The target is a muconolactone isomerase domain-containing protein from Chloroflexota, possibly a single domain of the full protein. The binding site combines nonpolar loops, the edges of neighboring strands and parts of the adjoining helices. The binder is a nanobody, and both chains are numbered sequentially, not by an antibody scheme.

Target sequence: MRFLVTSIQTVPPPPEAALGLFDALSAWAKAHKEQGKLEQIWSFAGLQGGGGIANVATLEELDALMAGFPLAPFSHTEVYPLVDLEPSLEQVKQAIRAMMPPS

Starting nanobody: QVQLQESGGGLVQAGGSLRLSCAASGRTSGIGTMGWFRQAPGKEREFVAAINVRYGGTYDADSVKGRFAISRDNAKNTVYLQMNSLKPEDTAVYYCAANVINRDKYGYSSDYYWGQGTQVTVSS

The predicted pose of the binder on its target:
Amino acid sequence: MRFLVTSIQTVPPPPEAALGLFDALSAWAKAHKEQGKLEQIWSFAGLQGGGGIANVATLEELDALMAGFPLAPFSHTEVYPLVDLEPSLEQVKQAIRAMMPPS
Amino acid sequence: QVQLQESGGGLVQAGGSLRLSCAASGRTSGIGTMGWFRQAPGKEREFVAAINVRYGGTYDADSVKGRFAISRDNAKNTVYLQMNSLKPEDTAVYYCAANVINRDKYGYSSDYYWGQGTQVTVSS
């Protein structure tokens, strides 16, 4: 299952903790990339935040991944479940065709 | 829009324990993070602990790490601060805070809401 995950820092962490938290963030991201649980990770340009693609087998794995995110207590996070675009669009098109008058 | 009500403060002997509660009410669906701060007489307000209310990730200040633990009960919109091995230096007014995310026509903005505070006094 794939999810788009985003995080924007909304509260500054304690200044004395900031460098350690960013080191922990880098380590968290690297470890989960190596495990295949994170794909395609970015920082946002012009914002204190970032995002990526989570690829996990269960919602419990997603919760554990997000709970371990080091900046979570200082950030607003969003999670969006993902499906492939074309199969999703085809289902919408079929529903629309079913509502159309017969020709 | 959000109201925060602390409880659980009081007088305790050094080495003792207290559990603070912070109940959120009102428009609580926008709360992203909650935390505890404290202010001793003559000192600046200092950060104690924070939690992501959705995912439960926490961070504790170095001065309380290993002694205090922040936790949540989402069904009650409440966060807790379990305070163990209390020291006279922990004497302060403890404030609950919530960060609320608002979406507006310019993107996201955030507001902070504070409780009235609860007194914790640790005697030797």

All structures and binding outcomes here come from computation, not measurement. The starting design is the first lead, and each variant is built on the current lead and compared with it. Mutated residues always belong to the binder, and the residues they contact belong to the target.

## Variant 1

The first mutations are A50I, Y59A and Y112L. In CDR2, Ala50 grazes target Pro73 and Phe74, while Tyr59 packs against both, plus Ala17 and Leu21. Tyr112 in CDR3 rests on Val11.

Predicted binding is far weaker than the current lead's, and no reliable pose emerges. Removing a ring that covers four nonpolar residues is a plausible cause, though the other mutations may contribute.

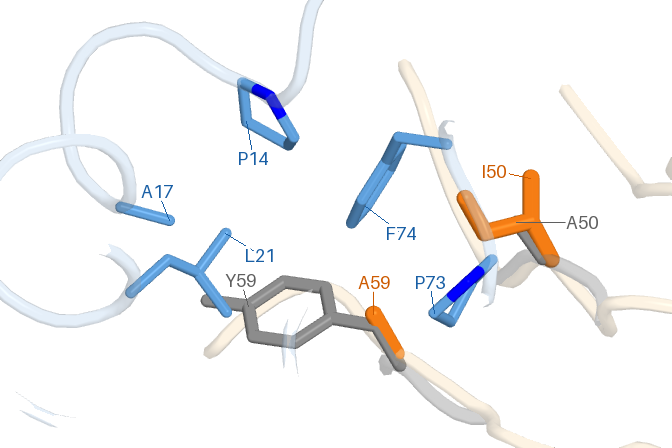
Y59A and A50I overlaid on the earlier pose near target Leu21, Pro73 and Phe74, with old side chains gray, new ones orange and target residues blue. Here and below, any dashes link polar atoms that lie close in one sampled model; only those that persist from model to model count as bonds in the text.

## Variant 2

Next come I51L, Y55S and Y112V. Ile51 only brushes target Pro73, Tyr55 in CDR2 lies against Met66 and Val79, and Tyr112 meets Val11.

This variant is predicted to perform far worse than the current lead, and cannot be placed with confidence. Serine is probably too short and polar to cover the greasy patch under Tyr55.

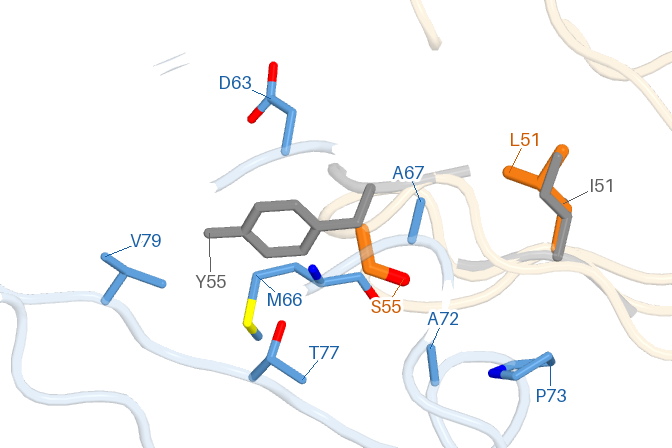
Y55S and I51L overlaid on the earlier pose near target Met66, Pro73 and Val79.

## Variant 3

This variant combines G32S, G57S and S109G. Gly32 in CDR1 and Ser109 in CDR3 have no stable contacts, while Gly57 in CDR2 skims target Ala67, Ala72 and Pro73.

The variant is predicted to outbind the current lead and replaces it. Ser32 packs against target His76, and Ser57 hydrogen-bonds to the Ala67 backbone while touching Pro73. Binder Tyr55 also reaches Ala67, but Gly109 makes no lasting contact. The serines may help by adding contacts with little bulk.

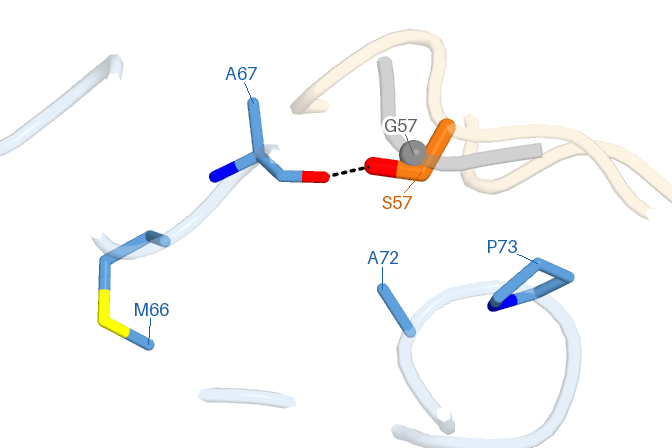
G57S beside target Met66, Ala67, Ala72 and Pro73.

## Variant 4

A50G, Y55A and S57T all fall in CDR2. Ala50 lightly touches target Pro73 and Phe74, Tyr55 covers Met66 and Ala67, and Ser57 holds its bond to Ala67.

Modeling suggests much looser binding than the current lead's, without a dependable pose. Losing the Tyr55 ring is again a suspect, although threonine's extra methyl could also crowd position 57.

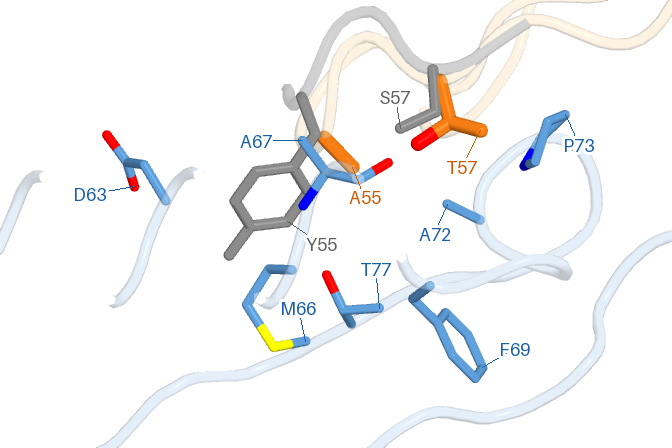
Y55A and S57T overlaid on the earlier pose near target Met66, Ala67 and Pro73.

## Variant 5

Here the mutations are N52M, S57M and Y108N. Asn52 in CDR2 and Ser57 hydrogen-bond to the backbones of target Ala72 and Ala67, respectively. Tyr108 in CDR3 leans on Ile8.

Against the current lead, the prediction is far weaker binding, with no trustworthy pose. Methionine cannot reproduce either side-chain hydrogen bond, which may leave target backbone groups without partners.

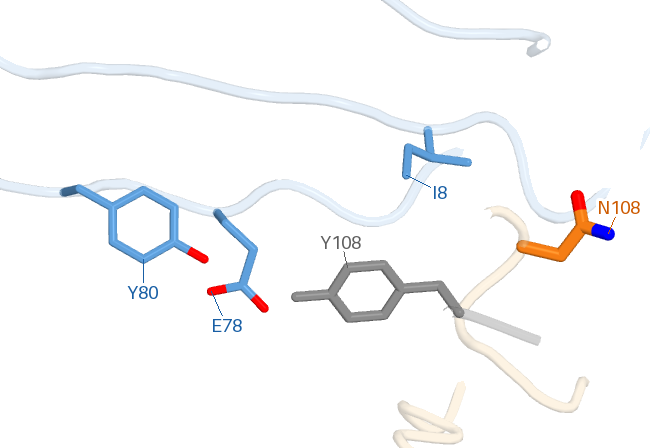
Y108N beside target Ile8, Glu78 and Tyr80.

## Variant 6

This variant carries A50M, Y55D and S110T. Ala50 sits at the edge of target Pro73 and Phe74, Tyr55 packs against Met66 and Ala67, and Ser110 in CDR3 grazes Thr10.

It is expected to perform much worse than the current lead, and its placement is uncertain. Aspartate would bring a charge onto a nonpolar patch near target Asp63, which is likely unfavorable.

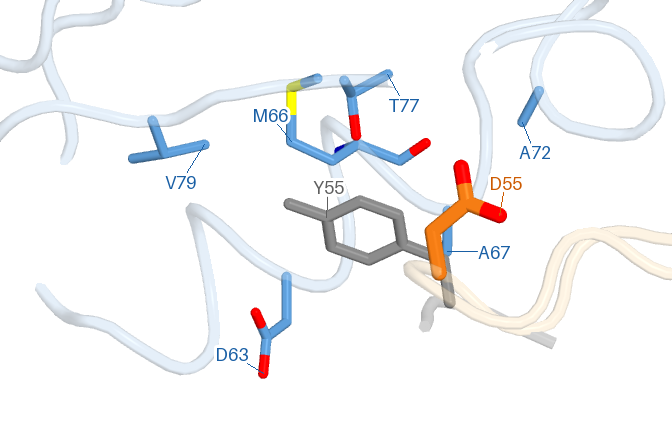
Y55D overlaid on the earlier pose near target Asp63, Met66 and Ala67.

## Variant 7

S57G, I101V and D111Y come next. Ser57 contacts target Ala67 and Pro73. In CDR3, Ile101 packs against Thr10 and His76, while Asp111 has no stable partner.

The variant is predicted to outbind the current lead and takes its place. Val101 keeps both contacts, and binder Ser32 gains a hydrogen bond to the target Ser75 backbone. Yet Gly57 loses its bond, binder Tyr55 leaves Ala67, and Tyr111 makes no steady contact. These contacts do not readily explain the gain.

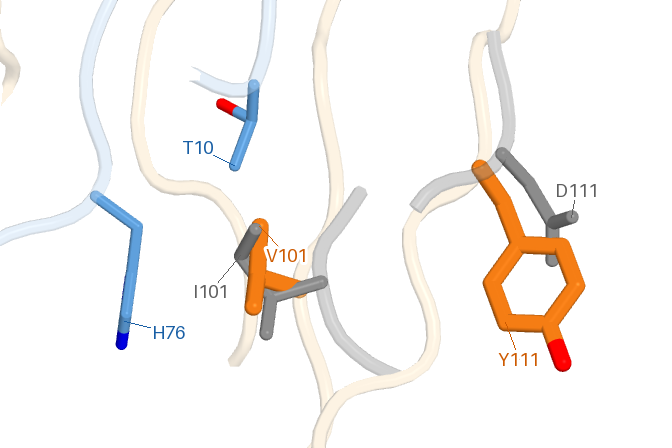
I101V and D111Y with target Thr10 and His76.

## Variant 8

The mutations are G57S, N99A and Y112D. Gly57 skims target Ala67 and Pro73. In CDR3, Asn99 hydrogen-bonds to Thr10, and both it and Tyr112 pack against Val11.

The modeled complex suggests tighter binding, making this variant the current lead. Ser57 recovers its Ala67 bond and Pro73 contact, while Ala99 only grazes the target and Asp112 has no steady partner. Binder Ser32 switches its bond from target Ser75 to Thr10, binder Thr33 trades packing on Pro73 and Phe74 for a bond to the Pro73 backbone, and binder Ala50 settles against Phe74. Shrinking residue 99 may free Thr10 for Ser32, but no mutation can be credited alone.

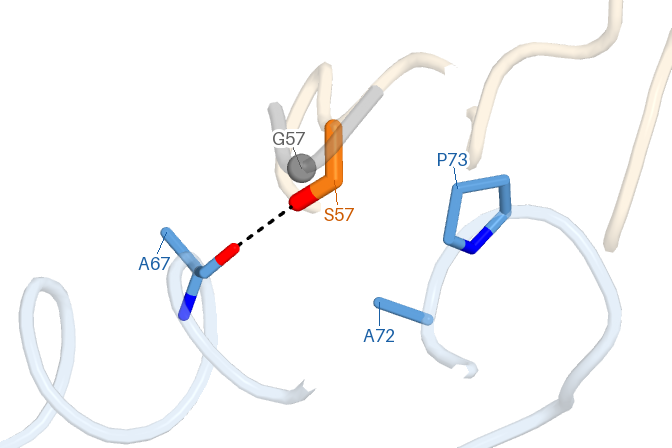
G57S beside target Ala67, Ala72 and Pro73.

## Variant 9

This variant brings S32D, T58A and Y108S. Ser32 bonds to target Thr10 and touches His76, Thr58 brushes Pro73, and Tyr108 now rests on Gln48.

Predicted binding is about equivalent, so the current lead stays. Asp32 hydrogen-bonds to His76 instead, and Ala58 remains peripheral. Ser108 loses contact, and binder Tyr106 loses its backbone bond with target Gln48. Either the Gln48 contacts matter little or the new bond offsets them.

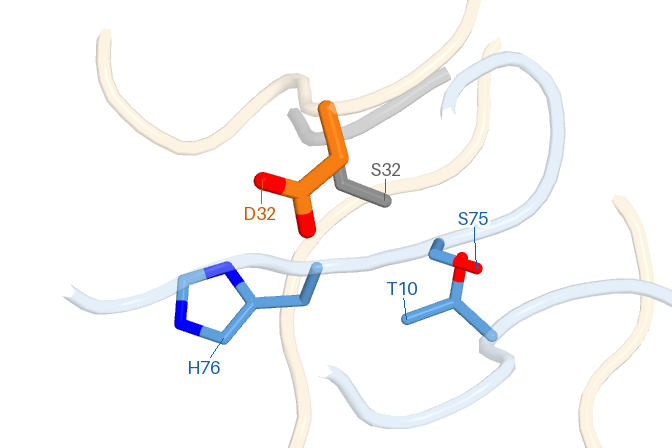
S32D beside target Thr10, Ser75 and His76.

## Variant 10

Next are N52R, Y108G and S110N. Asn52 now bonds to the backbones of both target Ala72 and Ser75. Tyr108 touches Gln48, and Ser110 skims Thr10 and Val11.

The variant is predicted to perform far worse than the current lead, with no convincing pose. Arginine is probably too long to fit where asparagine bridges two backbone groups.

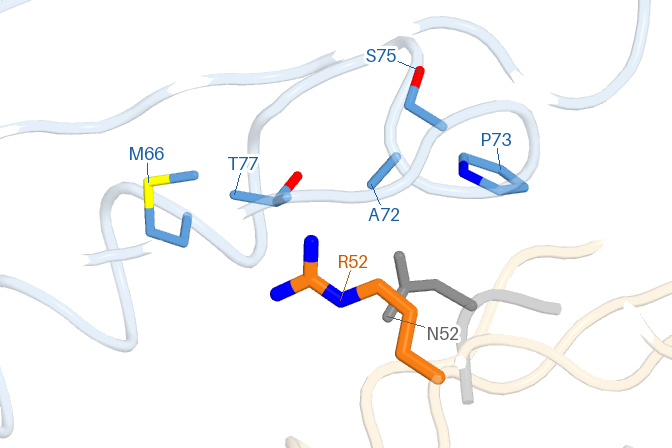
N52R near target Ala72, Pro73 and Ser75.

## Variant 11

Y55I accompanies G109Q and S110I. Tyr55 covers target Met66, Ala67 and Thr77, while Gly109 and Ser110 lightly touch the loop around Thr10 and Val11.

This binder is expected to underperform the current lead by a wide margin, and no reliable pose is found. Branched isoleucine may be a poor substitute for a flat ring, and the larger CDR3 residues may crowd the target loop.

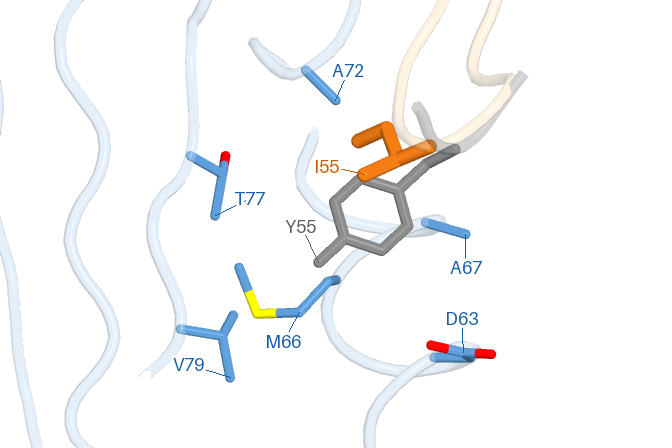
Y55I overlaid on the earlier pose near target Met66, Ala67 and Thr77.

## Variant 12

Y55F, Y59H and Y111E change three tyrosines. Tyr55 packs against target Met66, Ala67 and Thr77, and Tyr59 against Ala17, Leu21, Pro73 and Phe74. Tyr111 now reaches Val11.

Modeling suggests much looser binding than the current lead's. Phe55 keeps Met66 and Thr77 but swaps Ala67 for Val79, His59 loses Ala17, and Glu111 loses Val11. Binder Thr33 also gives up its bond to target Pro73. Reduced nonpolar coverage at 59 and 111 may be responsible, so phenylalanine's own effect remains unclear.

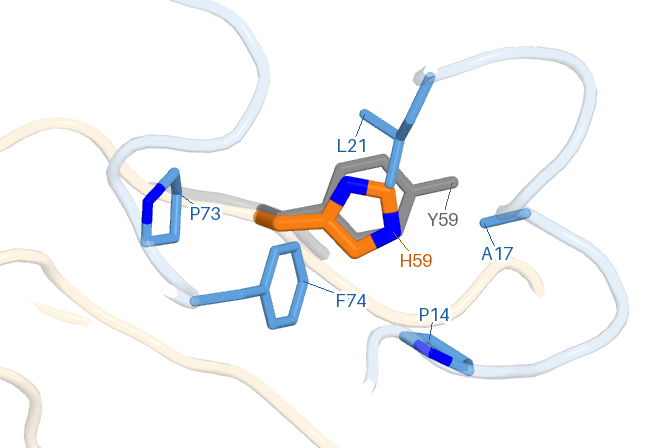
Y59H among target Ala17, Leu21, Pro73 and Phe74.

## Variant 13

This variant has N52E, Y108L and S110A. Asn52 bonds to target Ala72 and Ser75, Tyr108 meets Gln48, and Ser110 grazes Thr10 and Val11.

Predicted binding is far weaker than the current lead's. Glu52 packs against Pro73 but makes neither backbone bond, Leu108 loses contact, and Ala110 stays marginal. A new salt bridge from binder Arg54 to target Glu78 does not rescue the variant. Glutamate is longer than asparagine and lacks its hydrogen-bond donor, which likely spoils the fit.

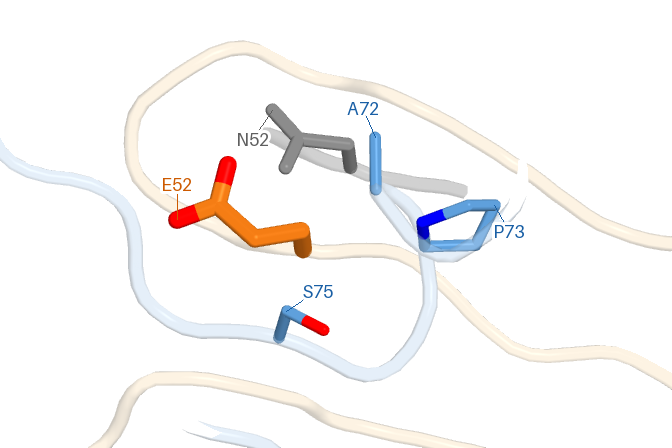
N52E beside target Ala72, Pro73 and Ser75.

## Variant 14

The mutations are S32K, Y55H and G109D. Ser32 contacts target Thr10 and His76, Tyr55 covers the Met66 patch, and Gly109 skims Thr10, Val11 and Pro12.

The variant is predicted to perform much worse than the current lead and cannot be confidently placed. Lysine may be too long for position 32, and histidine offers a smaller, more polar ring at 55.

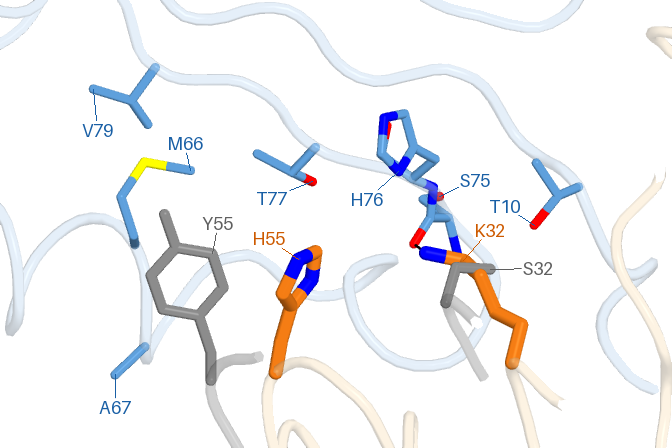
Y55H and S32K near target Thr10, Met66, Ala67 and His76.

## Variant 15

T33S, T58I and G107A span all three CDRs. Thr33 bonds to the target Pro73 backbone, Thr58 brushes Pro73, and Gly107 grazes Ile8, Gln9 and Gln48.

This binder is expected to roughly match the current lead, which is retained. Ser33 preserves the bond, Ile58 stays peripheral, and Ala107 has no stable contact. Binder Tyr108 gains target Gln9 and Pro12, while binder Tyr55 loses Thr77. The hydroxyl at 33 seems sufficient without threonine's methyl.

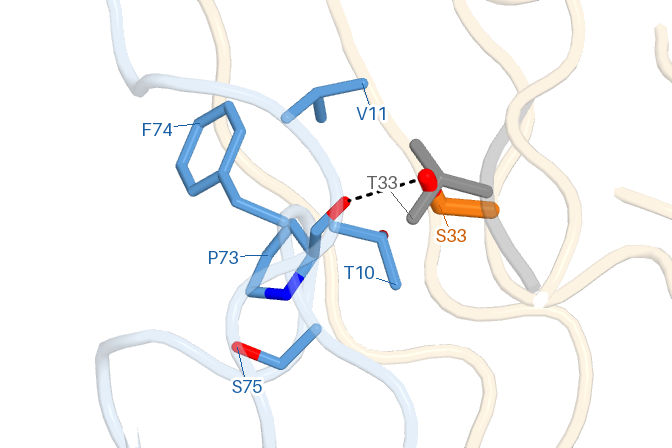
T33S beside target Pro73, Phe74 and Ser75.

## Variant 16

This variant combines Y55N, V101I and Y108L. Tyr55 packs against target Met66, Ala67 and Thr77, Val101 against His76, and Tyr108 against Gln48.

The modeled complex suggests far looser binding than the current lead's. Asn55 only grazes Ala72, Ile101 keeps His76, and Leu108 loses contact. Binder Ser32 and Ala50 also lose their packing. Uncovering the Met66 patch is the likeliest cause, since earlier leads carry Ile101 and variant 9 does without Tyr108.

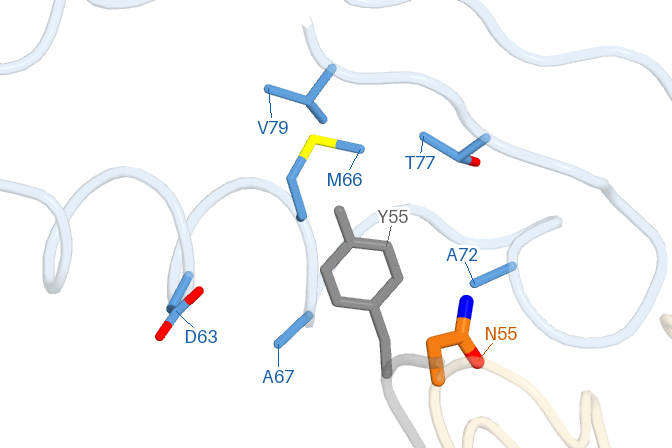
Y55N near target Met66, Ala67, Ala72 and Thr77.

## What the target favors

The best design is variant 8, carrying G32S, G57S, N99A, I101V, S109G, D111Y and Y112D. It is predicted to bind far better than the starting nanobody, with moderate confidence in the modeled interface.

Final nanobody: QVQLQESGGGLVQAGGSLRLSCAASGRTSGISTMGWFRQAPGKEREFVAAINVRYGSTYDADSVKGRFAISRDNAKNTVYLQMNSLKPEDTAVYYCAAAVVNRDKYGYGSYDYWGQGTQVTVSS

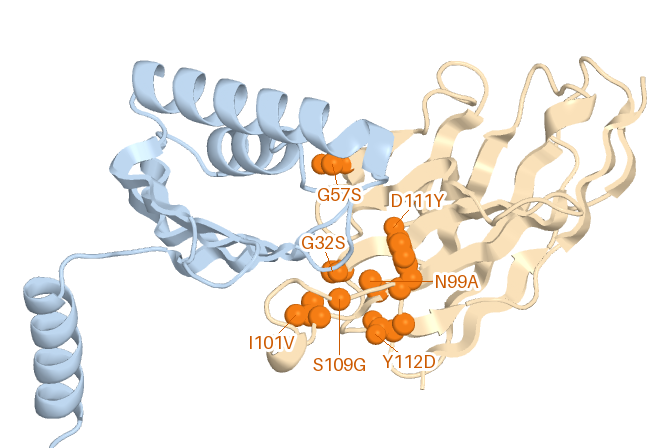
The final complex, with the target pale blue, the binder pale orange and side chains that differ from the start as orange spheres.

The predictions favor broad aromatic side chains over the target's nonpolar patches: binder Tyr55 on Met66, Ala67 and Thr77, and binder Tyr59 on Ala17, Leu21, Pro73 and Phe74. Every variant replacing either fares far worse, though always alongside other mutations. Binder Phe47 and Ala50 add packing on target Phe74, while binder Val101 and Tyr111 cover target His76 and Val11.

Around these patches, the predictions favor compact polar residues. Binder Asn52 bonds to the backbone at target Ala72 and Ser75, Ser57 at Ala67, and Thr33 or a serine at Pro73. Binder position 32 accepts serine or aspartate beside target His76, and positions 58 and 108 appear more forgiving. The models argue against smaller or charged replacements for Tyr55 and Tyr59, long side chains at 52 and 57, and probably added bulk at 50 and 109.